Nanobody mutations at a helix and its neighboring loops on an SRPBCC protein

The nanobody covered a largely nonpolar helix on an SRPBCC family protein from Bacteroidota, along with nearby loops and strands bearing asparagine, proline and leucine side chains. All structures and binding outcomes here came from a structure prediction model, and none was measured.

Target sequence: MENLSSYESRIGKIRSGEEKIFNFVTDMRNFSRFLPGHTVENWEASADKCSFEVSPVGKSRISIVRKDPYNTVKYTGYGLNNTEFNLWVQLKELHANDTRVKLTIKADLNPGLKMLASKYIKDFLDKLVSGMEEFKDWDNTNC

Starting nanobody: DVQLVESGGGLVQPGGSLRLSCAASESITDSDLMAWYRQGPGEQRELVAVILGQTLTAYADSVKGRFTISRDNAKNMVYLLMSNLRPEDTAVYYCNRNDKPPWGQGTQVTVSS

A model of the two together, with the target as the first chain:
Amino acid sequence: MENLSSYESRIGKIRSGEEKIFNFVTDMRNFSRFLPGHTVENWEASADKCSFEVSPVGKSRISIVRKDPYNTVKYTGYGLNNTEFNLWVQLKELHANDTRVKLTIKADLNPGLKMLASKYIKDFLDKLVSGMEEFKDWDNTNC
Amino acid sequence: DVQLVESGGGLVQPGGSLRLSCAASESITDSDLMAWYRQGPGEQRELVAVILGQTLTAYADSVKGRFTISRDNAKNMVYLLMSNLRPEDTAVYYCNRNDKPPWGQGTQVTVSS
Repeated sequence: MENLSSYESRIGKIRSGEEKIFNFVTDMRNFSRFLPGHTVENWEASADKCSFEVSPVGKSRISIVRKDPYNTVKYTGYGLNNTEFNLWVQLKELHANDTRVKLTIKADLNPGLKMLASKYIKDFLDKLVSGMEEFKDWDNTNC
Repeated sequence: DVQLVESGGGLVQPGGSLRLSCAASESITDSDLMAWYRQGPGEQRELVAVILGQTLTAYADSVKGRFTISRDNAKNMVYLLMSNLRPEDTAVYYCNRNDKPPWGQGTQVTVSS
């Protein structure tokens, strides 16, 4: 039986509209702007996918697999011990320039990775959300 | 297939310490998930400690604060430092790479007063 592990971020508050946020995050060339303060090496990206290296994960790749304008983006990726995962960015604009964001990761994790993930992944997702909350350049598409 | 050879087990009194070693036949890298499992008499094999890279570690609640996993990729070695050992830590300890076969023969740790 496939039994996916699921991890959710806290709900973030972004002072921009969901369309601007959606357009920004659906260009993978922008994705590095949100990675937490680790050194990212060998960054390569196109509109639809990116790859990079970061210790201790090693090589990681992320691709957009579904765009639901303007509230949901689904990605697939490989990272952490060559594990395939899915990532969702979910957006809900409550008022002009007042959007809520939630991040979800799902993966089929072996026992060792589950033990690590229960310790580290929530904090990682919350840090990504914090980065998005502090980010100011949502109008800078295609950079 | 990588071969994993565990060593360092033995008989020790409660409260004692042991350091287990695991030698891998192939290069191990920071992307490899390395782990120690143990299996006591009549019990299922259980995950004890895991390390990814040099610093991402996690432990079973039963050993947290007493056991430390570490690795030396240059020597293809993984270690488990066990402190304040208890009779319930008695088991065969197995090293593992990426949570899949093969398994080694293990090393017996016996904690007995």

Numbering runs sequentially along each chain, without an antibody scheme. Initially, binder Leu33, Leu47, Val50 and Ala58 lay against the target helix between Pro111 and Leu116, while binder Ser31 and Asn98 hydrogen-bonded to target Asn81. Each mutant was made from, and compared with, the best design so far, called the parent.

Leu33→Val/Leu52→Ile/Asn98→Asp reduced predicted binding. Ile52 preserved the leucine's contacts, but Val33 traded target Gly112 for Asn81, and Asp98 lost the hydrogen bond to that asparagine. The backbone bonds from binder Thr57 to target Lys119 and Tyr120 also disappeared.

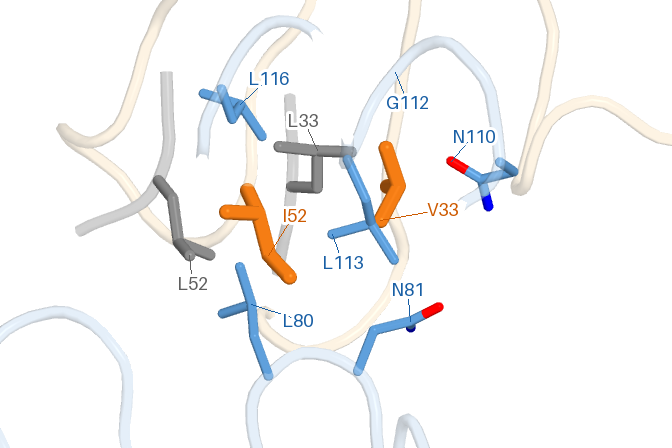
Leu33→Val/Leu52→Ile near target Leu80, Gly112 and Leu116, with old side chains gray, new ones orange and target residues blue. Each close-up shows one of several predicted models, with close polar atoms joined by dashes; the text follows the consensus of the predictions, so the two can differ.

Thr29→Phe/Leu33→Gln/Asn98→Asp left predicted binding about unchanged, so the parent stayed. Position 29 remained off the interface. The hydrogen bonds from binder positions 57 and 98 were lost again, but Gln33 formed one to target Asn110, which may have compensated.

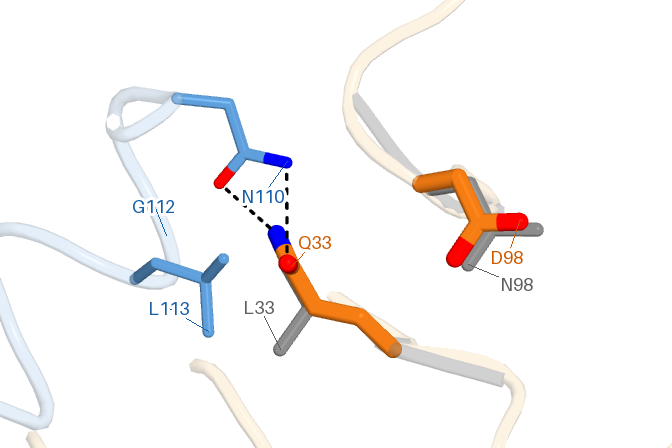
Leu33→Gln/Asn98→Asp near target Asn110 and Gly112, with the old binder laid onto the new pose.

Ser31→Glu/Leu52→Ala outperformed the starting design in silico and became the parent. Glu31 kept the backbone bond to target Asn81, while the smaller Ala52 still met target Leu80 but no longer reached Leu116. Added negative charge or reduced bulk may have helped, though no new contact explained the gain.

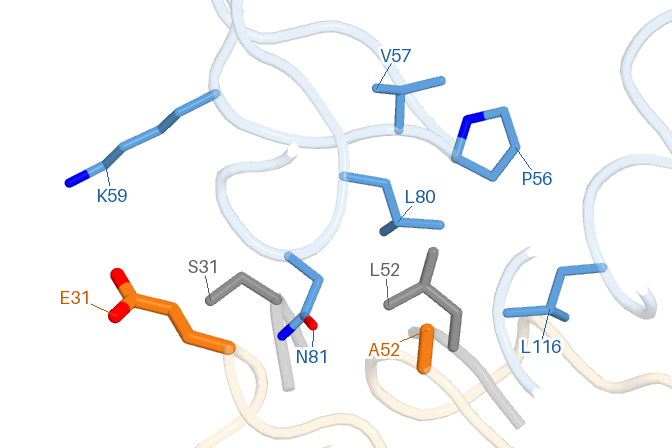
Ser31→Glu/Leu52→Ala with target Lys59, Leu80, Asn81 and Leu116.

With Gln54→Ser/Asp99→Asn/Pro101→Gly, predicted binding was much the same, and the mutant was set aside. Asn99 stayed against target Asn110 without the aspartate's bond to the Gly112 backbone. Ser54 only grazed target Pro56, and position 101 made no lasting contact.

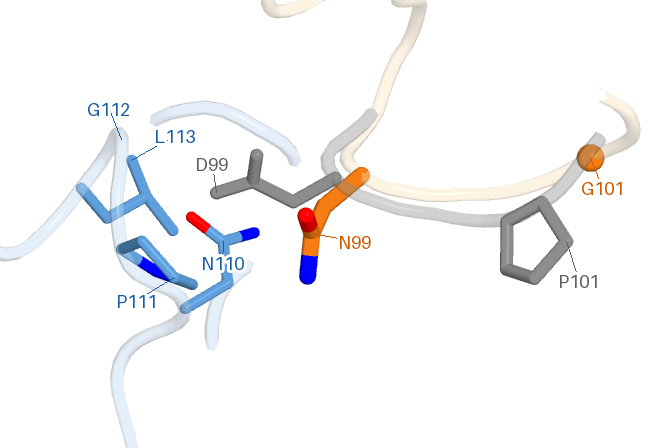
Asp99→Asn/Pro101→Gly with target Asn110 through Leu113.

Asp32→Ile/Thr55→Ile/Asn98→Ser was expected to be a weaker binder. Both isoleucines remained peripheral. The serine, probably too short, lost the bond to target Asn81, and binder Glu31 and Asp99 also lost their bonds to target Asn81 and Gly112, respectively.

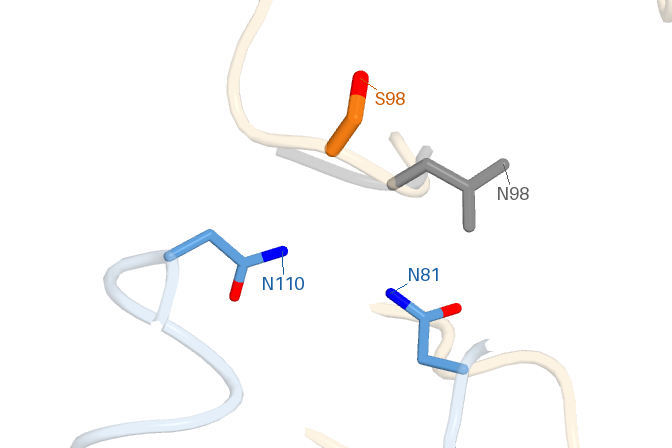
Asn98→Ser with target Asn81 and Asn110.

Predicted binding was far weaker for Asp32→Pro/Asn98→Tyr. Tyr98 bonded to target Asn110 in place of Asn81, while binder Glu31, Leu33 and Asp99 each gave up contact. The large ring may have crowded the interface, or proline may have distorted CDR1.

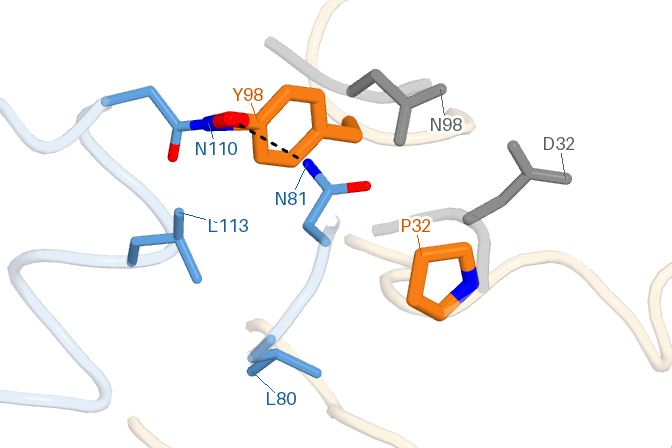
Asp32→Pro/Asn98→Tyr with target Leu80, Asn81 and Asn110.

Tyr59→Arg/Asn98→Phe was much less likely to bind, by the model. Phe98 rested on target Gly112, but its ring could not replace the hydrogen bond to Asn81, and the same neighboring contacts vanished as with tyrosine. Arg59 also brought positive charge near target Lys119, a likely repulsion.

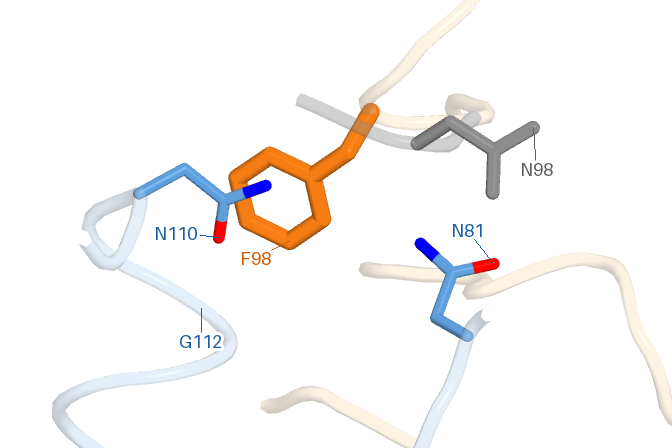
Asn98→Phe with target Asn81, Asn110 and Gly112.

Gln54→Ser/Thr57→Phe/Asp99→Asn roughly matched the parent in silico and was not kept. Position 57 held target Lys119 and Tyr120 through its backbone, and those bonds survived the added ring. Ser54 stayed clear of the target, while Asn99 exchanged the bond to target Gly112 for contact with Pro111.

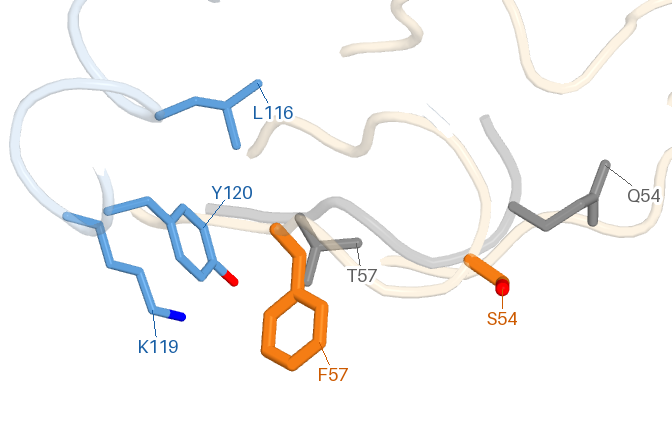
Gln54→Ser/Thr57→Phe with target Leu116, Lys119 and Tyr120.

Val50→Asn/Leu56→Thr/Asp99→Glu sharply reduced predicted binding, and the nanobody could not be placed reliably. In the parent, Val50 covered target Gly112, Met115 and Leu116, and binder Leu56 met target Pro56 and Tyr120. More polar replacements plausibly suited these greasy surfaces poorly, although Glu99 could also have contributed.

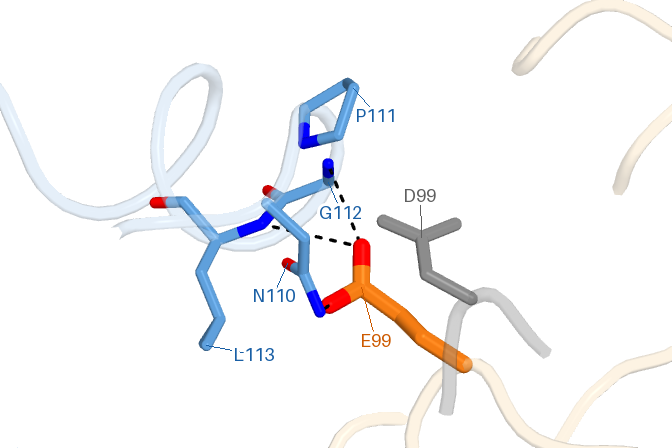
Asp99→Glu with target Asn110 through Leu113.

Gln54→Ser/Asp99→Asn made no appreciable difference to predicted binding, and the parent stood. Ser54 found no stable partner, and Asn99 lay against target Asn110 and Pro111, suggesting that the bond to Gly112 was dispensable. By comparison, adding Gly101 or Phe57 to this pair had done little.

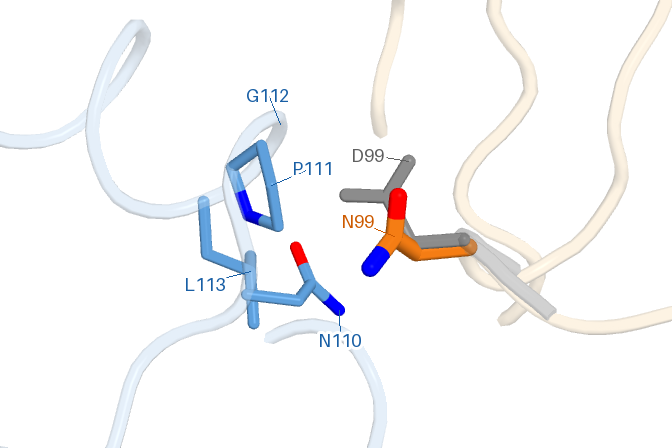
Asp99→Asn with target Asn110, Pro111 and Gly112.

Ala52→Thr/Thr57→Ile/Asp99→Tyr underperformed in silico. Thr52 regained target Leu116, and Tyr99 leaned on target Asn110 and Pro111 without bonding to Gly112. Ile57 lost the backbone bonds to target Lys119 and Tyr120, which may have outweighed the added packing.

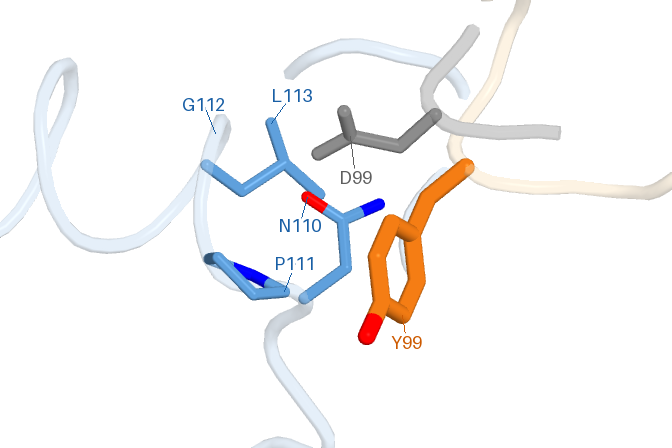
Asp99→Tyr with target Asn110, Pro111 and Gly112.

Gln54→Ser/Thr55→Asp/Thr57→Phe improved predicted binding and was carried forward. Ser54 now hydrogen-bonded to target Ser55 and settled against Pro56 with a backbone-to-backbone bond, while Phe57 retained the bonds to the helix. Ser54 and Phe57 had brought no gain alongside Asn99, so Asp55, itself scarcely in contact, may have helped position the loop.

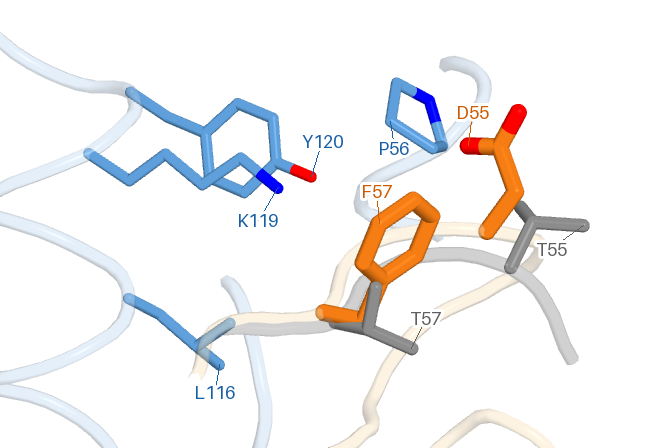
Thr55→Asp/Thr57→Phe with target Pro56, Lys119 and Tyr120.

Val50→Leu/Gly53→Ile/Ser54→Ala was expected to be a much weaker binder, and no trustworthy arrangement of the complex emerged. Extra bulk may have crowded the helix at position 50, or target Pro56 and Leu80 at position 53. Alanine also removed the hydroxyl available to target Ser55.

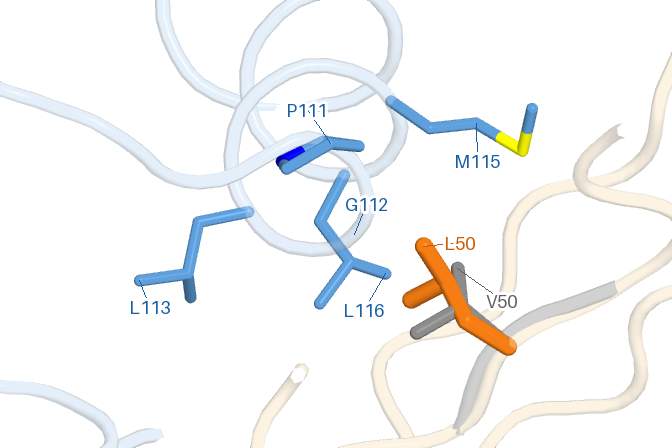
Val50→Leu near target Gly112, Met115 and Leu116, with the mutant laid onto the parent's pose.

Met34→Asn/Asp99→Asn/Pro101→Gly gave stronger predicted binding and became the parent. The contacts did not explain why: positions 34 and 101 stayed off the interface, and although binder Leu33 gained target Asn81, the bonds to target Ser55 and Gly112 were lost. Asn99 and Gly101 had appeared in a neutral mutant, hinting at an indirect role for Asn34, but on a different parent.

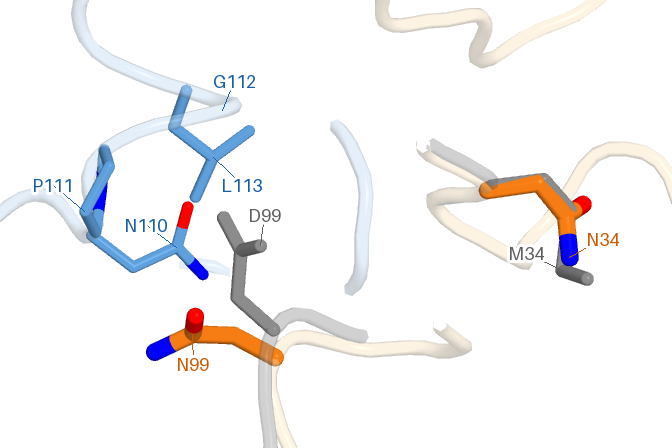
Met34→Asn/Asp99→Asn with target Asn110 through Leu113.

For Val50→Thr/Ala58→Val, predicted binding was greatly reduced. Thr50 lost target Met115, whereas Val58 touched the same helix residues as alanine had. A hydroxyl against nonpolar surface, or extra bulk in a close fit, might explain so large an effect.

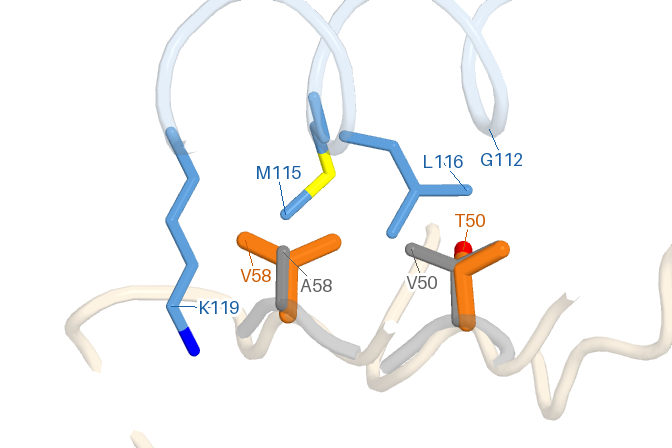
Val50→Thr/Ala58→Val with target Gly112, Met115, Leu116 and Lys119.

Leu33→Tyr/Gly53→Tyr/Asp55→Glu underperformed by a wide margin in silico. The new residues hydrogen-bonded to target Asn110, the Lys59 backbone and Ser55, respectively, and added packing. However, binder Ser54 lost its backbone bond to target Pro56, and binder Leu56 left target Leu80. The rings may have gained their contacts by unseating CDR2.

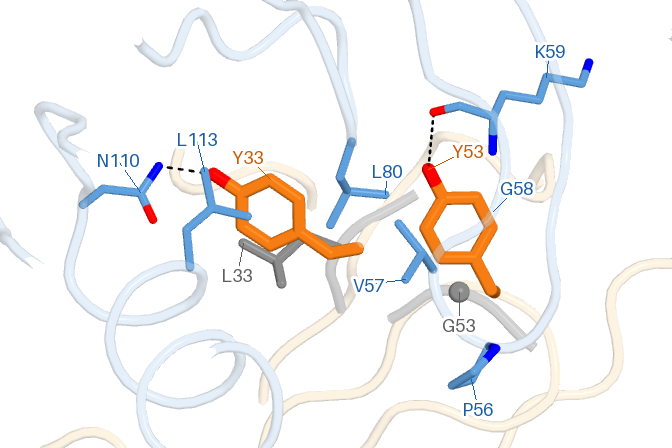
Leu33→Tyr/Gly53→Tyr with target Lys59, Leu80, Asn110 and Leu113.

Asp55→Ser/Phe57→Tyr left predicted binding essentially unchanged and was not adopted. Ser55 remained at the margin, and Tyr57 kept the backbone bonds to target Lys119 and Tyr120. A negative charge at binder position 55 therefore seemed unnecessary.

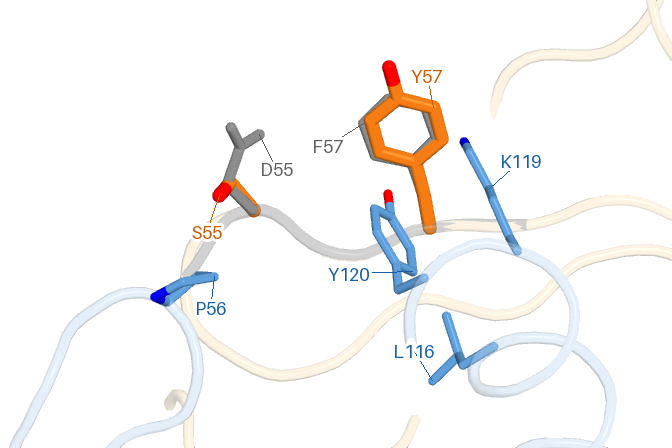
Asp55→Ser/Phe57→Tyr with target Pro56, Lys119 and Tyr120.

By the model, Glu31→Asp/Asp32→Arg/Ala58→Gln was less likely to bind. In this parent Glu31 formed a salt bridge with target Lys59, which the shorter aspartate did not retain. Gln58 lost target Leu116, and Arg32 remained peripheral. Either loss could have outweighed the hydrogen bonds gained elsewhere, to target Asn81 and Ser55.

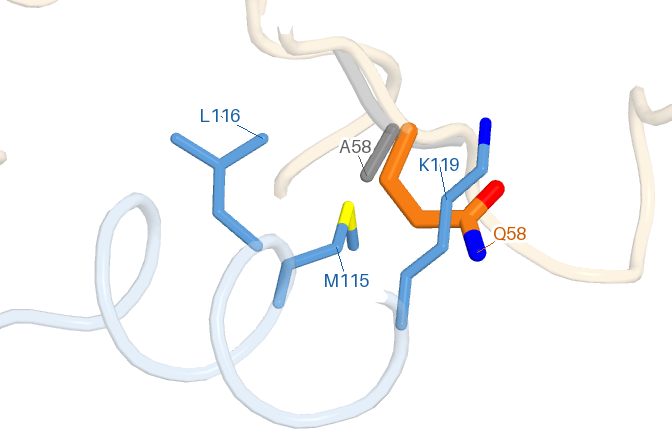
Ala58→Gln with target Met115, Leu116 and Lys119.

The best design overall carried Ser31→Glu/Met34→Asn/Leu52→Ala/Gln54→Ser/Thr55→Asp/Thr57→Phe/Asp99→Asn/Pro101→Gly. Its predicted binding was far stronger than that of the starting nanobody, and its interface was modelled with confidence.

Final nanobody: DVQLVESGGGLVQPGGSLRLSCAASESITDEDLNAWYRQGPGEQRELVAVIAGSDLFAYADSVKGRFTISRDNAKNMVYLLMSNLRPEDTAVYYCNRNNKGPWGQGTQVTVSS

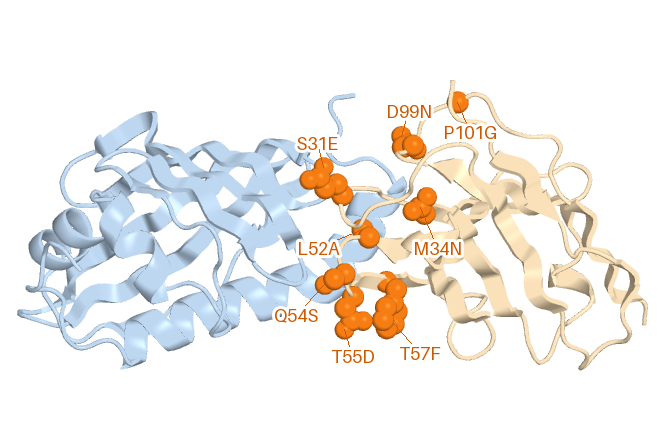
The final complex, with the target pale blue, the binder pale orange and side chains that differ from the start as orange spheres.

The predictions favored compact nonpolar side chains against the target helix, supplied by binder Leu33, Val50, Ala58 and the unvaried Leu47, with Ala52 and Leu56 covering target Leu80. Around that core they favored well-placed polar partners: Asn98 for target Asn81, Glu31 for target Lys59 and Asn81, and Ser54 for the backbone of target Pro56. Binder position 57 kept its backbone bonds to target Lys119 and Tyr120 as threonine, phenylalanine or tyrosine, and position 99 accepted aspartate or asparagine.

The predictions disfavored mutants with polar or larger residues at binder position 50, bulk at 53 or 58, aromatic rings at 98, or positive charge near target Lys119. Because the mutations came in groups, these preferences remained inferences. Overall, the model favored preserving the close fit on the helix and the surrounding hydrogen bonds over adding contacts with larger side chains.